Designing a minibinder against a Bacillales FeS cluster biogenesis protein

Our target is an FeS cluster biogenesis domain-containing protein from Bacillales.

Here is the target sequence: MIVKVTKEAVERIASTDKPIRINGELVGGCGMNVEYALWWDTQGPEDEVYQVDSLTFLIDRETIAYIGSDVLTIDYRAQQGFRMVTPQQILAYGLQLKERWT

And here is the starting binder, our first template: GEYLAFLLLEKVKELGREFKGKGNVYNVIVKLEDDPDNPNRYILSVLIIYRDPSSPGGALKDYELLFLVEKDISEDRANSIVAMVKAQLESYQ

Backbone model:
């Protein structure tokens, strides 16, 4: 998988050395609804690491499978916040970059 | 195009099998709208409203999919794809 980040998204991410986790979780009774989230995190054993410009993204193998695309773009829109976009889908919008645990 | 319509219908069939086995589909809303960020694309939104048996009181929940569809097909063909997607999902209600 190739991870891209738009200029708009880069401008909204604080300049730190901390990696950013892209997380997907199956929710609801059907097992098909995936909720995505973004937060600062440290690398775990199941993570794939993506270095994009000065940013480091962490995505575990389960979340990579949920995304199901060869390309993932992290974007930002003023009216929607962060977005996760593939060539075929908008996977998520309205995302905020959070601390994992407040 | 036509390849995207095939992929959408296959995805819809996959979703229908999962919902039939795990939840109660209450309503399906399928829309095709211009992409505000790209004038050469539509956004096809599929919203499935279902009853999650694990929710207290049988509360209704939403599942939303947003597909990016190139405007390389006619508006009539695009509307036909919308109707087929909706009909397929409604068959699982």

Nothing here is measured; every structure and every effect on binding is a computed prediction.

Should we make Y50G in the binder, recognition of the target is predicted to deteriorate. Tyr50, on the binder's second strand, only grazes the target loop at Gly28, Gly29 and Cys30, yet with glycine there is no reliable bound pose. The ring may support the binder's own structure, and glycine is a poor strand former.

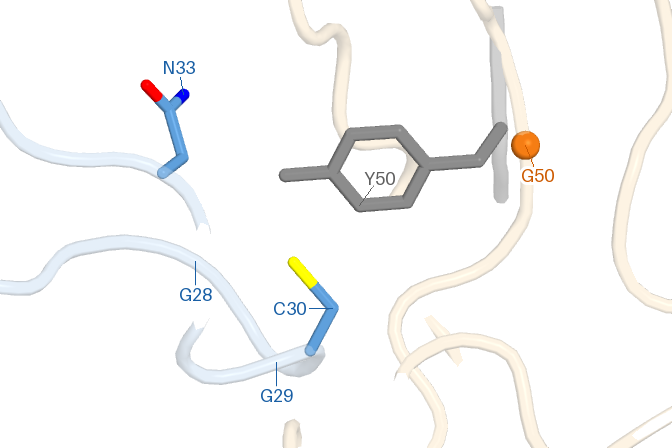
Y50G is laid onto the template's pose, with the old side chain gray, the new residue orange, and target Gly28, Gly29, Cys30 and Asn33 blue. The close-ups each come from a single predicted structure, whose polar contacts are dashed; only those that persist from model to model count as bonds in the text.

Once F67R is introduced, the binder is expected to become much weaker. Phe67, on its third strand, rests against target Gln89, and the arginine mutant cannot be placed with confidence. A flat ring may suit that glutamine better than a flexible, charged chain.

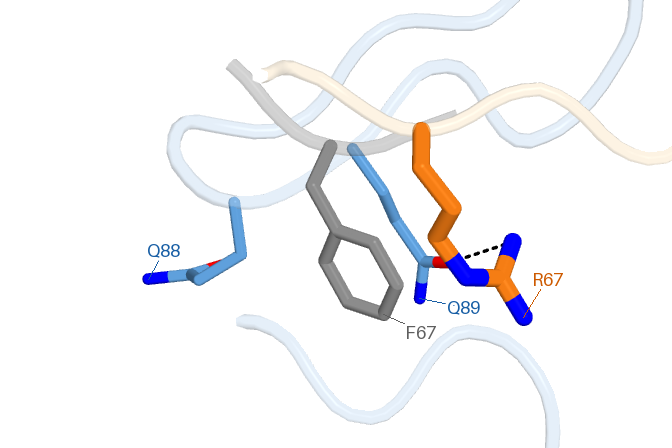
F67R is shown beside target Gln88 and Gln89.

With the D37E mutant, binding is expected to fall far below the template's. Asp37, in a binder loop, forms salt bridges with target Arg77 and Arg83. Glutamate keeps the charge but yields no trustworthy pose, which suggests that the reach of the carboxylate matters.

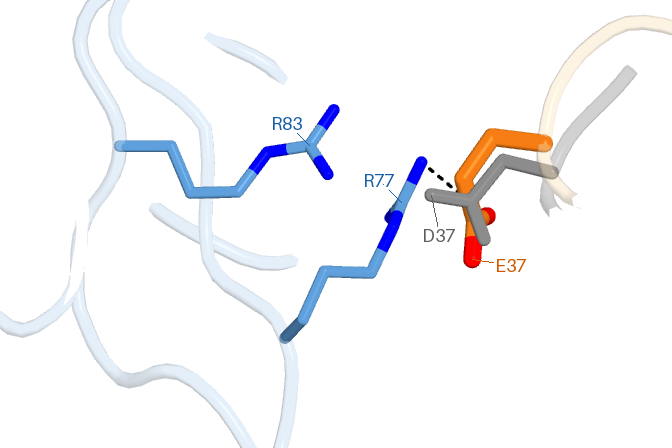
D37E is shown with target Arg77 and Arg83.

The double mutant L15I and D37A is predicted to bind much worse. Leu15, on the binder's first helix, lies against target Met32, and isoleucine changes its branching, while alanine removes the charge that pairs with the target's arginines. The pose becomes uncertain, and we cannot divide the blame.

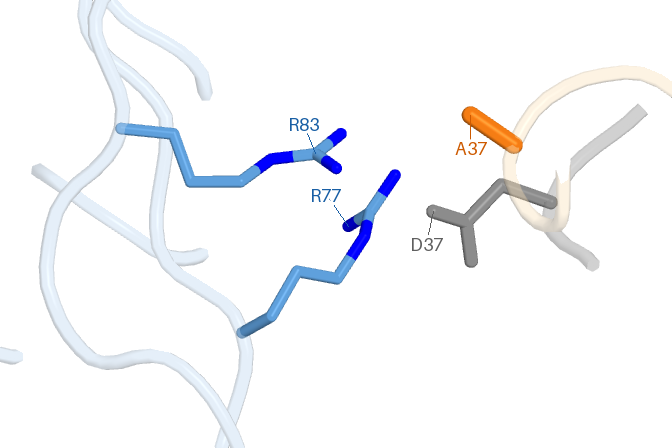
D37A is laid onto the template's pose near target Arg77 and Arg83.

Under Y50F, predicted affinity goes down. Only a hydroxyl is removed from the binder, yet no dependable complex emerges. The tyrosine's faint contact with the target loop does not explain this.

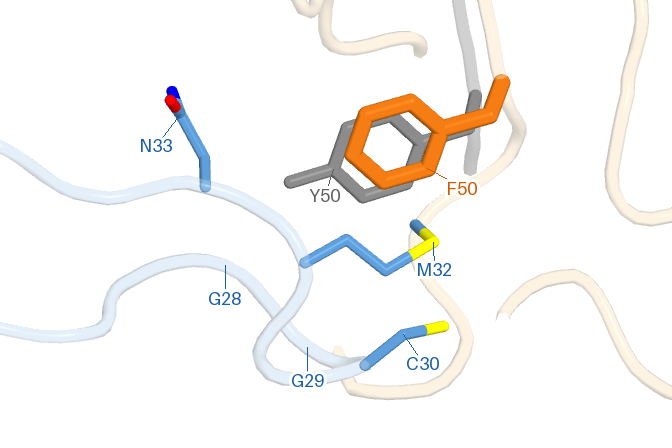
Y50F is shown with target Gly28, Gly29, Cys30, Met32 and Asn33.

Should we make L66V, modelled recognition deteriorates sharply. Leu66, on the binder's third strand, pairs backbone to backbone with target Ile90, and its side chain nestles against that residue and target Tyr93. The mutant has no settled pose, perhaps because valine's shorter, differently branched chain fits this hydrophobic patch poorly.

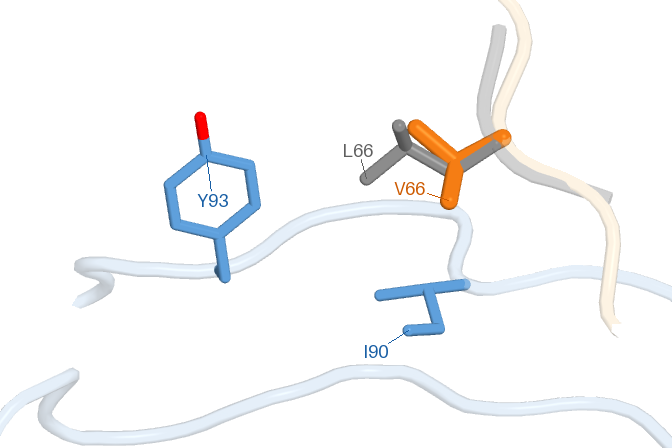
L66V is laid onto the template's pose beside target Ile90 and Tyr93.

Once D37Y and Y50V are introduced together, we get a much weaker binder in the prediction. The binder loses both the acid facing the target's arginines and the ring near its glycine-rich loop. Either loss could account for the unreliable pose.

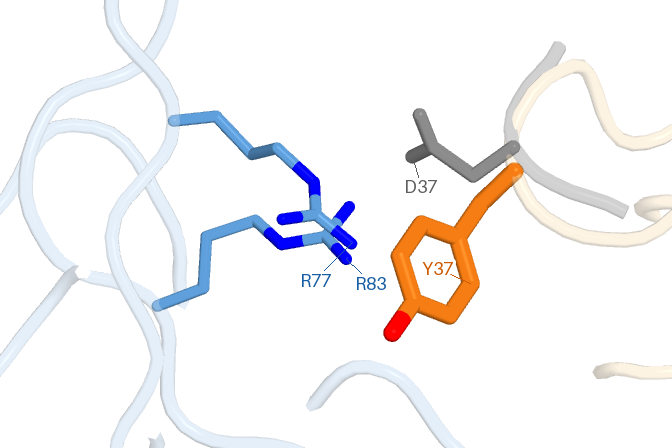
D37Y is laid onto the template's pose near target Arg77 and Arg83.

With E18Q and D37E combined, binding is expected to decrease greatly, and no clear pose remains. Glu18, on the binder's first helix, leans on target Met32, and glutamine keeps its size without its charge. D37E is already very damaging alone, so we learn little about E18Q.

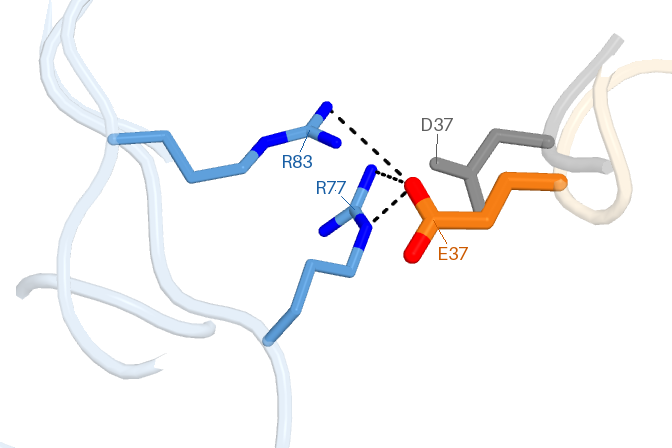
D37E is shown facing target Arg77 and Arg83.

The D52A mutant is predicted to bind far worse. Asp52, in a binder loop, hydrogen bonds to the backbone of target Gly29. Alanine's side chain cannot do that, and the placement becomes doubtful, though this alone does not show that the bond is required.

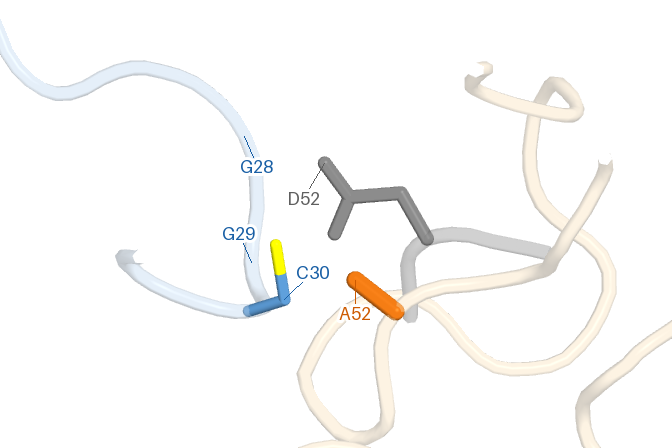
D52A is laid onto the template's pose beside target Gly28, Gly29 and Cys30.

Under L66M, computed affinity goes down. Methionine is hydrophobic, like the leucine lying on target Ile90 and Tyr93, but gives no convincing pose. Taken with valine, this suggests that the patch is sensitive to shape.

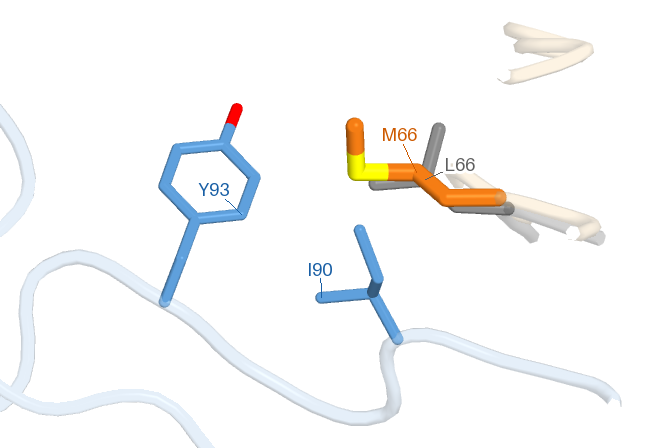
L66M is shown with target Ile90 and Tyr93.

Should we make D52R, recognition is predicted to improve. The hydrogen bond to target Gly29 disappears, and the arginine merely brushes target Gly28 and Gly29. So that bond appears dispensable, and the contacts do not explain the gain. This mutant becomes the template.

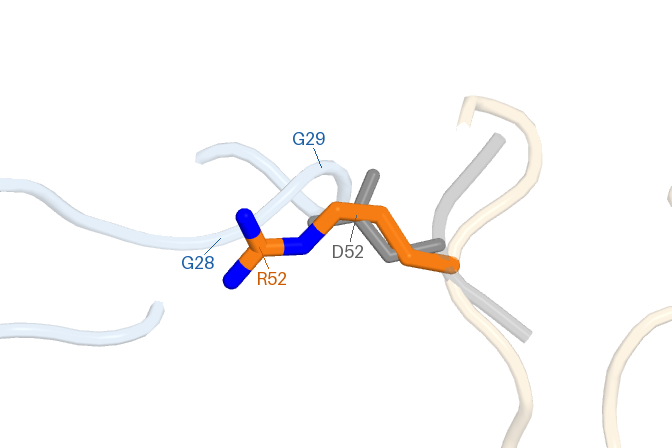
D52R is shown beside target Gly28 and Gly29.

Once F19M and L66M are introduced, the binder is modelled as much weaker, with no secure pose. Phe19, on its first helix, sits against target Cys30, so both that contact and the one with target Ile90 and Tyr93 are altered. L66M hurts on the earlier template too, and the share due to F19M is unknown.

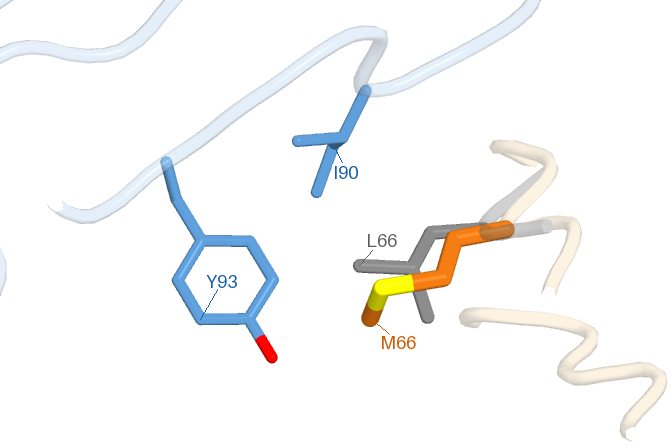
L66M is shown next to target Ile90 and Tyr93.

With E18Y and R52A together, binding is expected to increase over the template. Where the binder's Glu18 touches target Cys30 and Met32, Tyr18 lies against target Gly29 and Cys30 and hydrogen bonds to the backbone of both. A glycine-rich loop leaves its backbone accessible, which plausibly suits a ring tipped with a hydroxyl. Ala52, like the arginine, only skims the loop. Elsewhere, binder Tyr50 gains contact with target Gly28, and binder Asp62 gains a backbone hydrogen bond with target Asn33.

Notice that alanine at 52, costly in the starting design, is acceptable in this setting. Neither mutation is isolated here, and we carry both into the template.

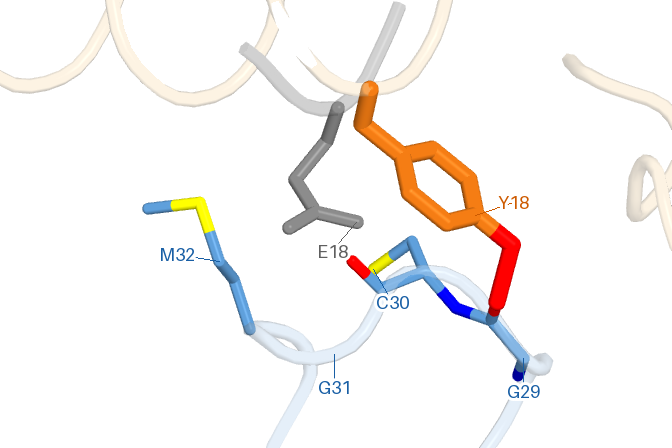
E18Y is shown with target Gly29, Cys30, Gly31 and Met32.

The P53T mutant is predicted to bind much worse. Pro53, in a binder loop, hardly reaches target Gly29, and threonine makes no lasting contact. But binder Tyr50 also loses its contact with target Cys30, and the bond between binder Asp62 and target Asn33 goes. Proline's rigidity may hold the surrounding residues in position.

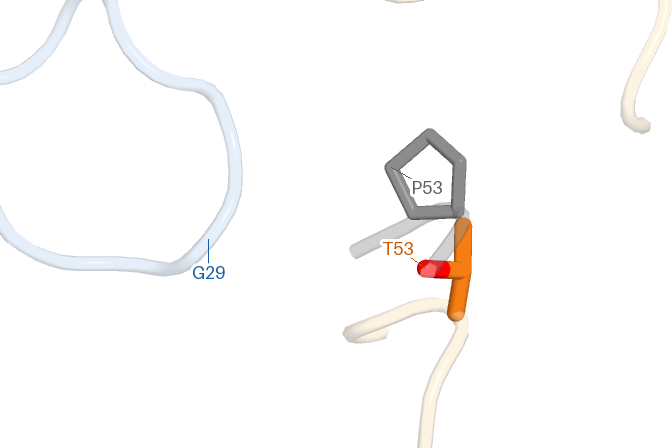
P53T is shown near target Gly29.

Under Y18R, predicted affinity goes down. Arginine settles against target Met32, giving up the tyrosine's packing and hydrogen bonds at target Gly29 and Cys30. That supports the idea that Tyr18 is useful in this template.

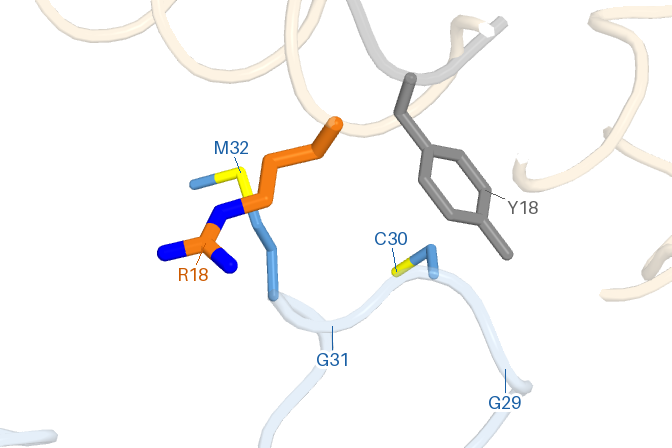
Y18R is shown with target Gly29, Cys30, Gly31 and Met32.

Should we make D37N, recognition is expected to deteriorate severely. Asparagine is about the size of aspartate but cannot form salt bridges with target Arg77 and Arg83, and the binder finds no reliable placement. Together with D37E, this suggests that both charge and length count.

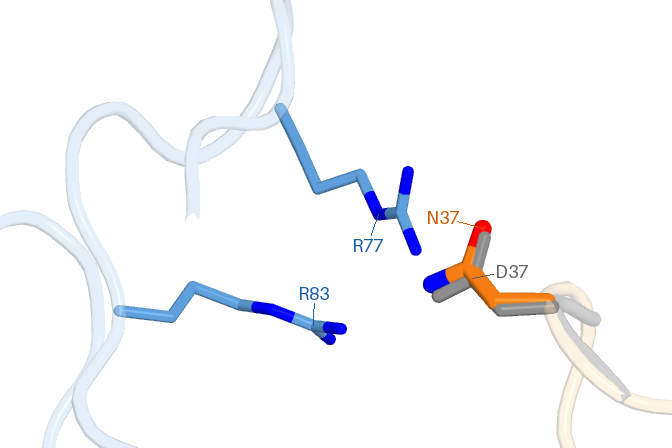
D37N is laid onto the template's pose near target Arg77 and Arg83.

Once L15F and Y63F are introduced, predicted binding becomes far weaker and the pose uncertain. Binder Leu15 gives way to a bulkier ring beside target Met32. Tyr63, on the binder's third strand, contacts target Cys30, Met32 and Asn33 and hydrogen bonds to the Met32 backbone. Crowding at 15, the missing hydroxyl at 63, or both could be responsible.

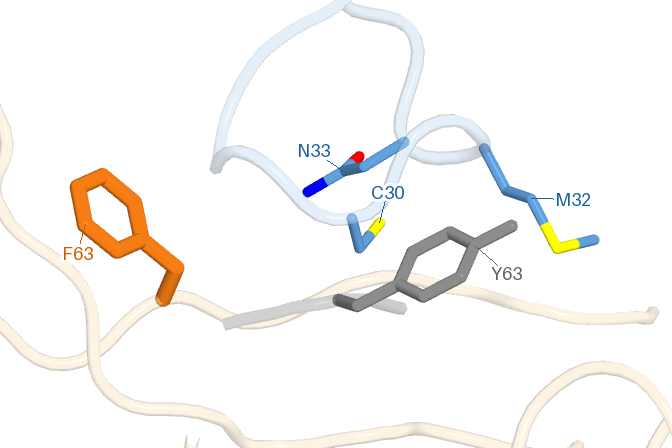
Y63F is laid onto the template's pose beside target Cys30, Met32 and Asn33.

With the L68F mutant, binding is expected to rise far above the template's. Leu68, on the binder's third strand, pairs with the backbone of target Gln88 and touches target Gln88, Gln89 and Ile90. Phenylalanine keeps all of this and also reaches target Val85 and Pro87, so the larger ring probably covers more nonpolar surface.

The pose shifts as well. Lys11, Glu14 and Leu15 of the binder's first helix leave target Met32. Meanwhile binder Tyr50 gains a hydrogen bond to target Asn33, binder Pro53 meets target Cys30, and binder Tyr63 bonds to the backbone of target Val34. Some of the benefit may come from this rearrangement. We keep L68F.

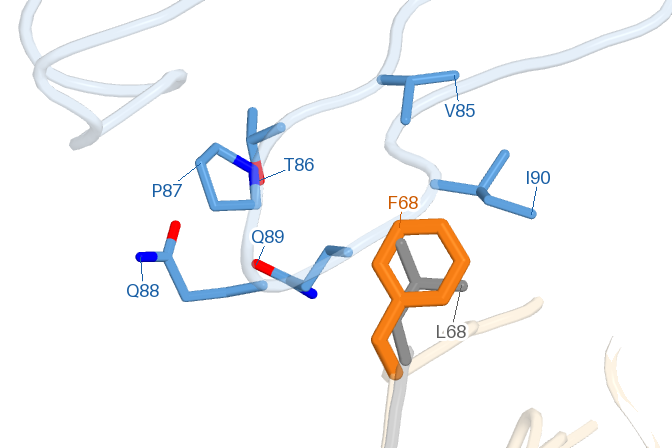
L68F is shown with the target stretch from Val85 to Ile90.

That mutant is our best design overall. It differs from the start by E18Y, D52A and L68F, is predicted to bind far better, and has a confidently modelled interface.

Here is its sequence: GEYLAFLLLEKVKELGRYFKGKGNVYNVIVKLEDDPDNPNRYILSVLIIYRAPSSPGGALKDYELLFFVEKDISEDRANSIVAMVKAQLESYQ

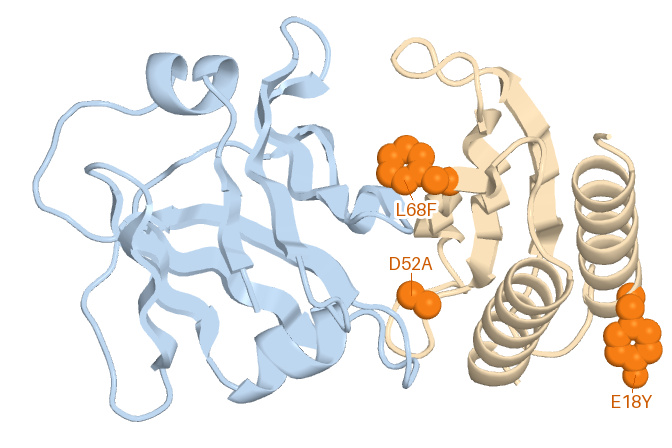
The whole final complex is shown with the target pale blue, the binder pale orange, and the side chains that differ from the start as orange spheres.

So what does this target want? The predictions favor a binder strand that pairs with the backbone of target Gln88 and Ile90, carrying leucine at 66 and phenylalanines at 67 and 68, with binder Glu64 hydrogen bonding to target Tyr93. They also favor aspartate at binder position 37, facing target Arg77 and Arg83.

Along the target stretch from Gly29 to Val34, they favor proline at binder position 53 and tyrosines at 50 and 63, although 63 is never changed alone. Tyrosine at 18 beats arginine before the pose shifts, but is not among the main final contacts, and the preference at 52 seems to depend on context. The binder's second helix adds contacts that remain untested: its own Arg77 bonds to the backbone of target Gln88, and its own Gln88, Ser91 and Tyr92 gather around target Cys30, Met32 and Asn33.

The predictions argue against lengthening or neutralizing the binder's Asp37, reshaping its Leu66, putting arginine at 67, stripping the hydroxyl or ring from its Tyr50, or trading its Pro53 for threonine. On this surface, even a conservative mutation can carry a large predicted cost.